Researcher: The target is the multifunctional nucleotidyltransferase/glutamate rich protein GrpB/ribosomal protein alanine acetyltransferase of Legionella geestiana, possibly just one domain: MSIPDFPMPIITPRLLIRPPEMHDVSSLNTAILDSWDSLHEFMEWAREKPDMAESERYVRESVLNWSAKKPDEPWLPLFVFDKLTGNFIGATGYHHYNWDVPCLECGYWLNQTYSGKGLMTEAINAITQYAFKQLCVKRIAITCSIDNVRSRKIPERLNYVLEGVLKANRLKPGSREVTDTLVFAKYSLDNLLSLSVTWNED

The starting nanobody is: QVQLQESGGGLVQAGGSLRLSCKASGITDNIDEFTWYRQAPGKERELVALITRLGITKTVDSVKGRFTISRDNVQNTVYLEMNNLKPEDTAVYYCNARYFPFGLSYWGQGTQVTVSS

Here is the predicted structure of the unmutated complex.
Amino acid sequence: MSIPDFPMPIITPRLLIRPPEMHDVSSLNTAILDSWDSLHEFMEWAREKPDMAESERYVRESVLNWSAKKPDEPWLPLFVFDKLTGNFIGATGYHHYNWDVPCLECGYWLNQTYSGKGLMTEAINAITQYAFKQLCVKRIAITCSIDNVRSRKIPERLNYVLEGVLKANRLKPGSREVTDTLVFAKYSLDNLLSLSVTWNED
Amino acid sequence: QVQLQESGGGLVQAGGSLRLSCKASGITDNIDEFTWYRQAPGKERELVALITRLGITKTVDSVKGRFTISRDNVQNTVYLEMNNLKPEDTAVYYCNARYFPFGLSYWGQGTQVTVSS
């Protein structure tokens, strides 16, 4: 059991993907507030708008998690930027990982300002390639609420397999109506849409 | 927001047992993970045990077999059962609740555990 190396950044035709840095606090806070209506509707963590201090705490915890990279720590967040402008596009990352298999799960959210351009699909394609080629995983999973149509489309477009539906596994944020969780997974790069992705190999 | 309150700490002799509780209140739906951390004087805070929304648990090697994490969804409470306590277990124990994929978390104020030899 060893934690793999994570050479960064990850580069696509339009995106730069990297760990959070302390200078990202303002960009993160602005992106969350710009996207609030969508985030509040679908994301369990988006119950109250963050002030700047909360965004700073999140970024500081993220930086610490990346520097420690302990096998027991629960998540490794990544920020997604427009490669040319530096604009904050959204966030992704790895969680629920088991380095003995190895396997992991990823999640994501998009800055609403940049919706409709295939940018998160491009980011998750890159994250998928990175997981298989660099982290050597046997499995990457995405879970999402059955009700979150935009989020579902990403693993569907990337030809993840719908492994199952966890019935009555979730409450809708806000209304607390009982709903279901979809489980998508890939086990290899077969049928992944073509995308040029690079990163600094050690 | 989630608010967390730890209790159950105290002074205990080596070989003894304690049960820590973490009561969650506020908006507690769909919390992905509860985690117990501890911090001894002059040391960094370290993960001790976690439990996921599906009930999957993980315990670090240094306390494996001695500590057990569990949750009671009716009382919105997470427990840490600590057995065969050692002086090196002396620390302030913190409860943490976390949502993924963003990773936003909430912390309790901590409860002191002191294990005398």

Where does it sit?

Modeller: At a site combining the target's aromatic Trp45, Tyr58 and Trp75 with charged residues such as Glu44, Glu61 and Arg176. Numbering is sequential along each chain, not antibody-style. All structures and outcomes here are computed, not measured.

Researcher: The first step is Asn30→Phe/Phe100→Trp. In CDR1, Asn30 hydrogen-bonds to the target's Leu171 backbone; in CDR3, Phe100 lies against its Trp75, His95 and His96. Is the predicted effect enhancing, neutral or detrimental?

Modeller: Neutral. Phe30 reaches the target's Arg47 and Pro173 without that bond, while Trp100 trades the histidines for Pro74. Gains and losses may cancel. Neither change stays.

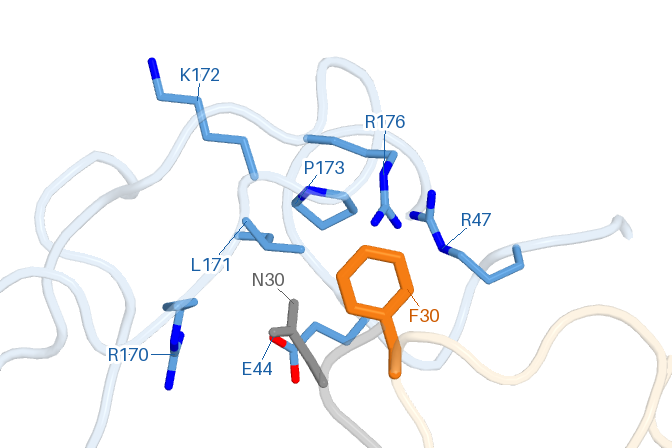
Asn30→Phe near the target's Glu44 and Leu171, with the old side chain gray, the new orange and target residues blue. Each close-up shows one of several predicted models, with close polar atoms joined by dashes; the text counts only contacts that most of the models share.

Researcher: Asp29→Asn/Arg98→Tyr alters CDR1's salt bridge to the target's Arg176 and a CDR3 contact with its Trp75. Does modelled binding improve, suffer or hold?

Modeller: It likely suffers badly. No reliable placement emerges, so the cause is unclear.

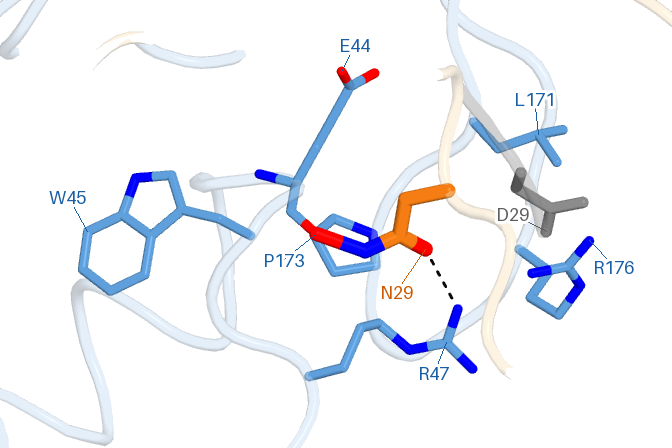
Asp29→Asn near the target's Leu171 and Arg176.

Researcher: Ile27→Glu/Asp29→Gln replaces CDR1 residues touching the target's Arg47 and Arg176, respectively. A predicted upgrade or downgrade?

Modeller: A sideways move, not kept. Glu27 nears the target's like-charged Glu44, and Gln29 retains only Leu171. The salt bridge seems dispensable here, perhaps offset by new CDR3 contacts.

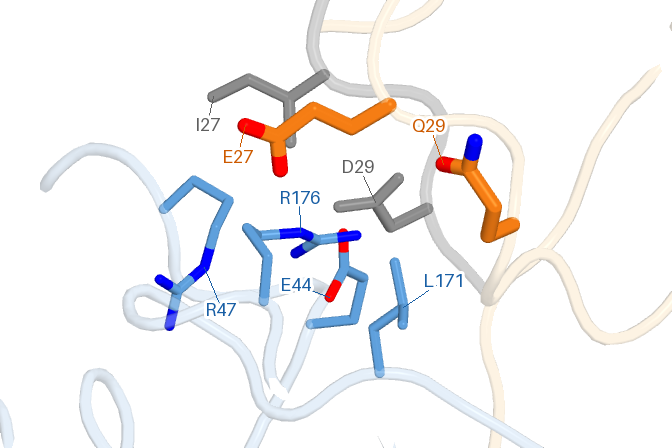
Ile27→Glu/Asp29→Gln near the target's Glu44, Arg47 and Arg176.

Researcher: Leu54→Gln/Phe100→Arg replaces a CDR2 leucine grazing the target's Asn169 and the ring against its Trp75 and histidines. True or false: predicted binding falls below the baseline.

Modeller: True. The nanobody has no dependable position. Losing the ring may matter, but the changes are confounded.

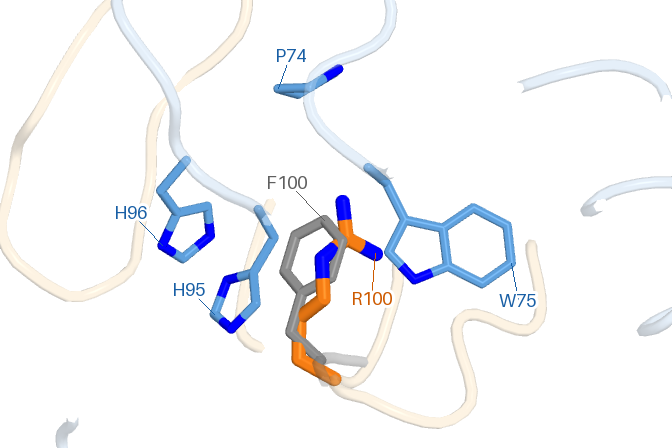
Phe100→Arg near the target's Trp75, His95 and His96.

Researcher: Leu104→Phe/Tyr106→Phe is within CDR3. Leu104 skims the target's Trp45, Arg57 and Tyr58; Tyr106 has no lasting contact. How would you classify the computed effect?

Modeller: Enhancing; this becomes the baseline. Phe104 settles against the target's Ile32, Trp45 and Tyr58, and Phe106 brushes Trp45. A broader ring plausibly fills this hydrophobic patch better, though the pair shares the credit.

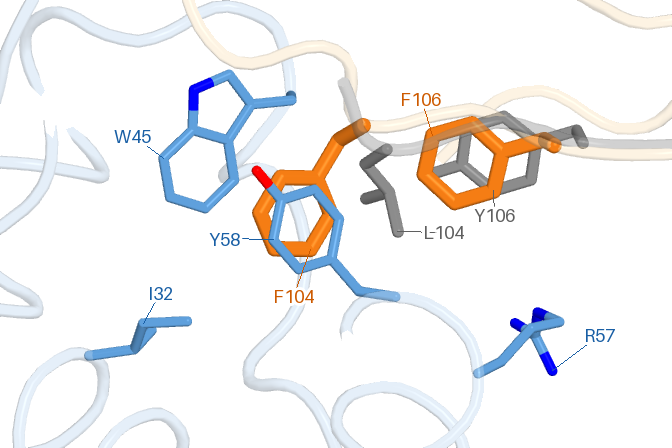
Leu104→Phe/Tyr106→Phe near the target's Ile32, Trp45 and Tyr58.

Researcher: Now Phe100→Arg/Gly103→Ile. Phe100 rests on the target's Pro74, Trp75 and histidines, while Gly103 grazes Tyr58 and Trp75. What is your estimate?

Modeller: Predicted binding is greatly impaired. Arg100 hydrogen-bonds to the target's Thr143 backbone but approaches the positive Arg170; Ile103 meets Trp45 and Trp109. Lost ring packing, repulsion or added bulk could each contribute.

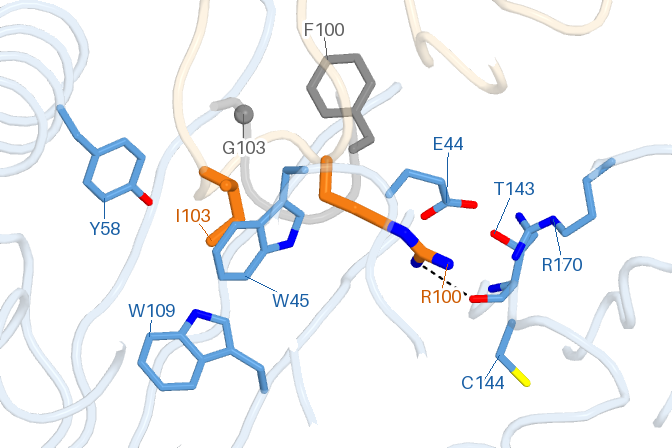
Phe100→Arg/Gly103→Ile near the target's Trp45, Trp109, Thr143 and Arg170.

Researcher: Ser105→Glu replaces a CDR3 serine lightly touching the target's Glu61. Upgrade or downgrade?

Modeller: A large predicted downgrade. Glu105 reaches the target's Trp75 but sits beside Glu61, which loses its hydrogen bond to the nanobody's framework Trp107. The two carboxylates probably repel.

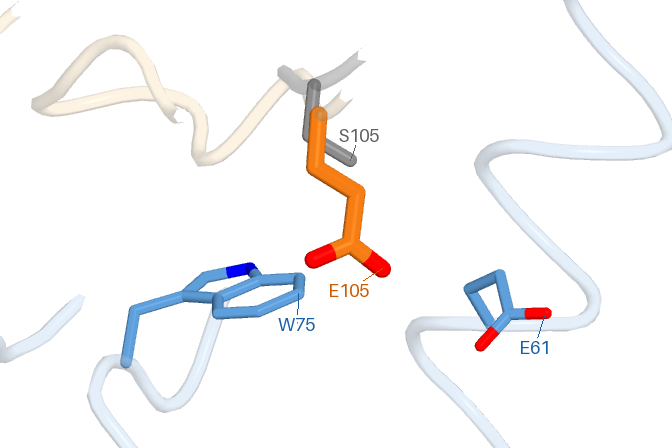
Ser105→Glu near the target's Glu61 and Trp75.

Researcher: Arg98→Asn shortens a side chain lying along the target's Pro74 and Trp75. True or false: modelled binding weakens.

Modeller: True. Asn98 hydrogen-bonds to Trp75, but that apparently cannot replace the long arginine's packing.

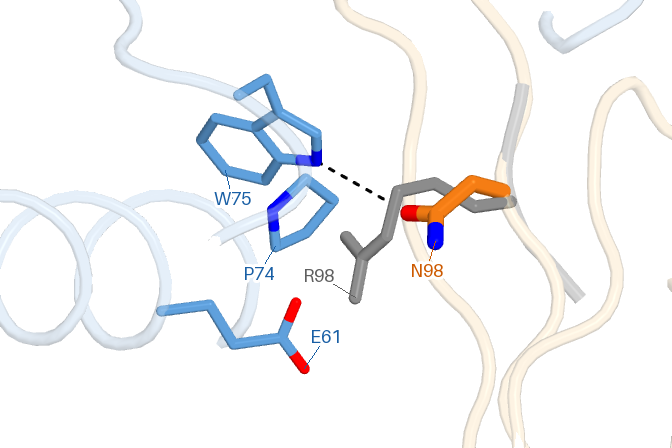
Arg98→Asn near the target's Glu61, Pro74 and Trp75.

Researcher: Tyr99→Asn removes a CDR3 ring against the target's Glu44 and Trp45. Enhancing, neutral or detrimental?

Modeller: Detrimental, by prediction. Asn99 touches the same partners, but the nanobody's Phe100 loses Pro74 and its Pro101 loses a backbone bond to His95. The ring may brace the loop.

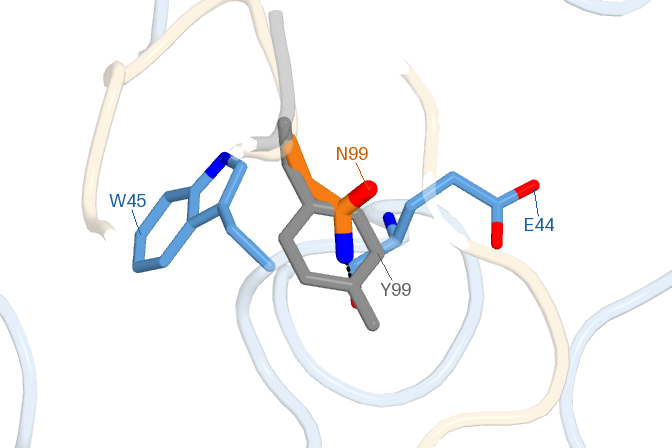
Tyr99→Asn near the target's Glu44 and Trp45.

Researcher: Asn30→Leu replaces the amide touching the target's Glu44 and bonding to its Leu171 backbone. Is binding expected to improve, decline or hold?

Modeller: It likely declines. Leu30 finds no stable partner, and the nanobody's Asp29 slips off Leu171. Leucine may simply fit poorly here.

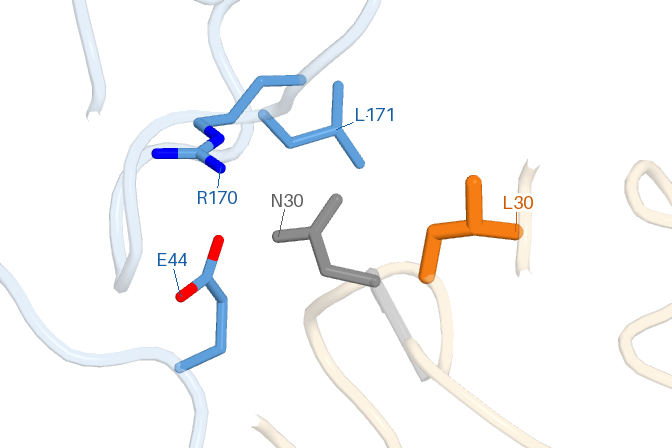
Asn30→Leu near the target's Glu44, Arg170 and Leu171.

Researcher: Consider Phe102→Trp/Ser105→Tyr. Phe102 lies against the target's Ala91, Thr92 and Trp109, its backbone bonded to Tyr58; Ser105 grazes Glu61. Which way does the prediction move?

Modeller: A downgrade. Trp102 adds the target's Trp45 and Pro77, and Tyr105 hydrogen-bonds to Asn65 and Trp75, but backbone bonds to Tyr58 and His95 vanish. The combined bulk may displace CDR3.

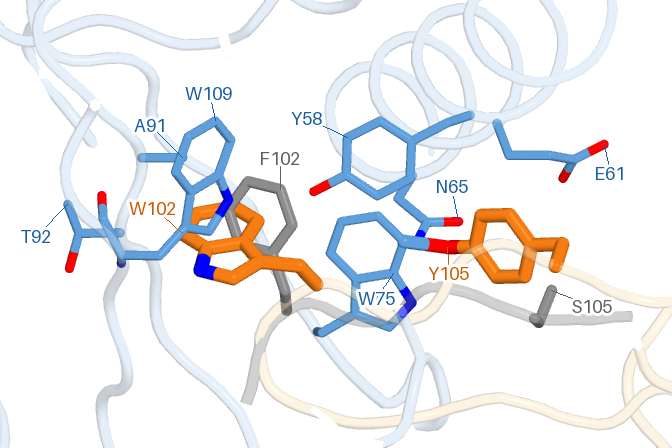
Phe102→Trp/Ser105→Tyr near the target's Tyr58, Asn65, Trp75 and Trp109.

Researcher: Asp29→Pro/Ser105→Thr alters the contacts with the target's Leu171 and Arg176, and the light touch on Glu61. True or false: expected binding drops.

Modeller: True. Pro29 meets the target's Arg47 instead, and Thr105 hydrogen-bonds to Glu61. Since glutamine managed without the salt bridge, proline's rigidity or threonine's branching may be responsible.

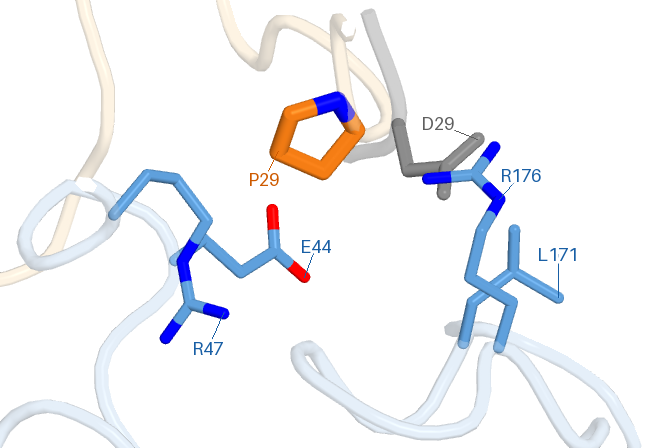
Asp29→Pro near the target's Arg47, Leu171 and Arg176.

Researcher: Asn30→Thr puts a shorter polar group where the amide meets the target's Glu44 and Leu171. What is the computed effect?

Modeller: Detrimental. Thr30 only brushes both, and the nanobody's Asp29 loses Leu171 and Arg176. Branching near the backbone may disturb CDR1.

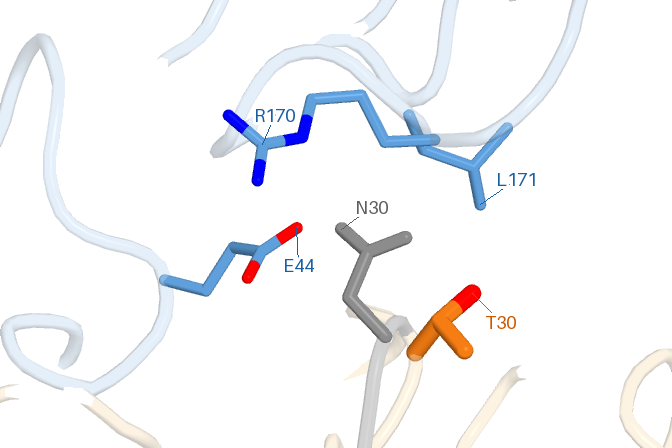
Asn30→Thr near the target's Glu44, Arg170 and Leu171.

Researcher: Asn30→Gly/Glu33→Ser trims that asparagine and a CDR1 glutamate skimming the target's Pro74 and His96. What do you estimate?

Modeller: Predicted binding improves, giving a new baseline. Gly30 grazes the target's Glu44, Ser33 makes no regular contact, and the nanobody's Asp32 gains a hydrogen bond to His96. Smaller residues may let CDR1 settle; which matters more is unknown. The Leu171 bond appears unnecessary.

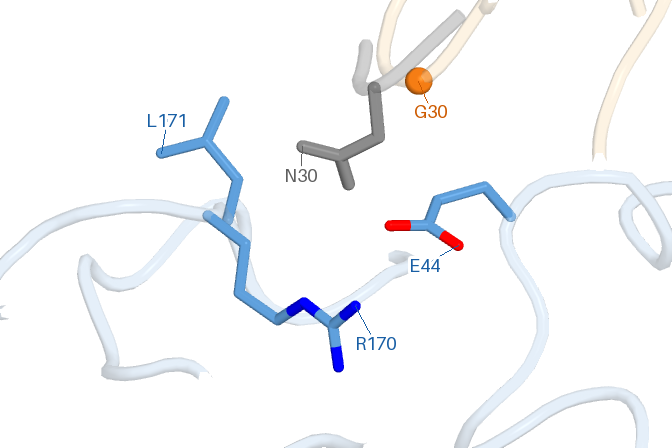
Asn30→Gly near the target's Glu44, Arg170 and Leu171.

Researcher: Phe100→Glu replaces the ring against the target's Pro74, Trp75, His95 and His96. Upgrade or downgrade?

Modeller: A steep predicted downgrade. Glu100 leaves them and hydrogen-bonds to the target's Trp45, while the nanobody's Pro101 loses Gly107 and its Phe102 loses Trp109. Alongside the arginine and tryptophan variants, this suggests the position needs a ring rather than a charge.

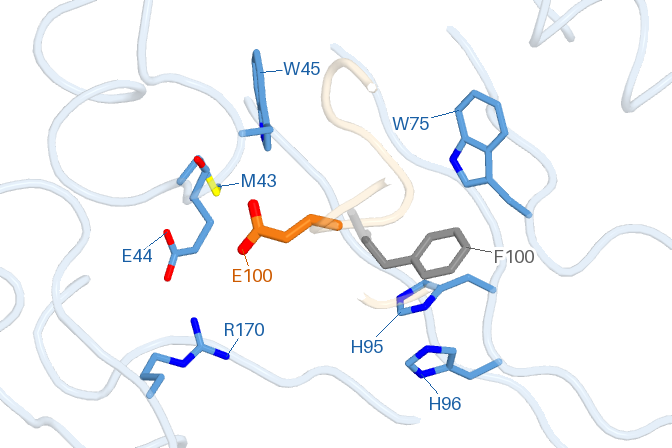
Phe100→Glu near the target's Trp45, Trp75, His95 and His96.

Researcher: Thr52→Pro changes a CDR2 residue with no persistent target contact. True or false: the model has it binding less well than the baseline.

Modeller: False; it is predicted to bind better, and is kept. Pro52 also stays clear of the target, so contacts offer no explanation. It might stiffen CDR2 favorably.

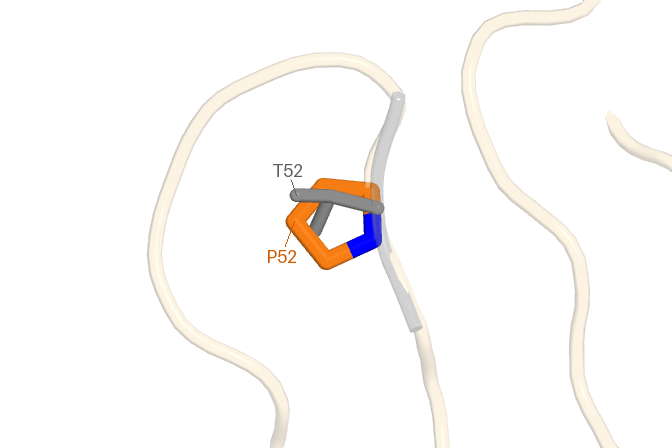
Thr52→Pro, with no target residue close enough to draw.

Researcher: Which design is best overall?

Modeller: The one carrying Asn30→Gly/Glu33→Ser/Thr52→Pro/Leu104→Phe/Tyr106→Phe. It has a confidently modelled interface and is predicted to bind far better than the start: QVQLQESGGGLVQAGGSLRLSCKASGITDGIDSFTWYRQAPGKERELVALIPRLGITKTVDSVKGRFTISRDNVQNTVYLEMNNLKPEDTAVYYCNARYFPFGFSFWGQGTQVTVSS

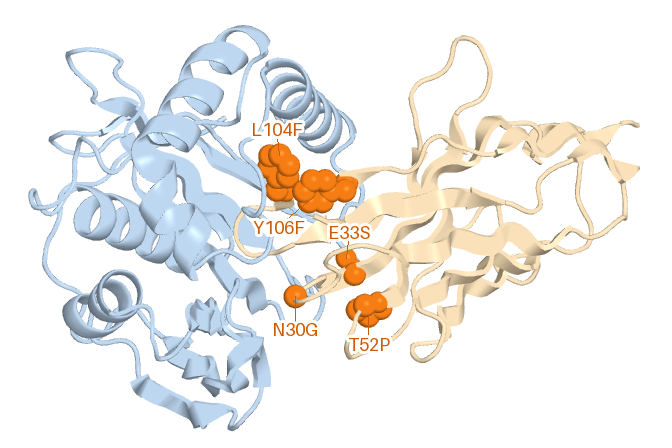
The final complex, with the target pale blue, the nanobody pale orange and side chains differing from the start as orange spheres.

Researcher: So what does this target want?

Modeller: The predictions favor an aromatic CDR3: Tyr99 against the target's Glu44 and Trp45, Phe100 against its Trp75 and histidines, Phe102 among its Tyr58, Ala91 and Trp109, and Phe104, introduced with Phe106, against its Trp45 and Tyr58. The target's Glu61 suits positive or hydrogen-bonding partners, supplied by the nanobody's Arg98, Ser105 and Trp107. Away from CDR3, they favor the small Gly30 and Ser33 together, and proline at 52.

They disfavor a charge at the nanobody's position 100, an acid at 105, asparagine at 98 or 99, leucine or threonine at 30, and enlarging 102 and 105 together.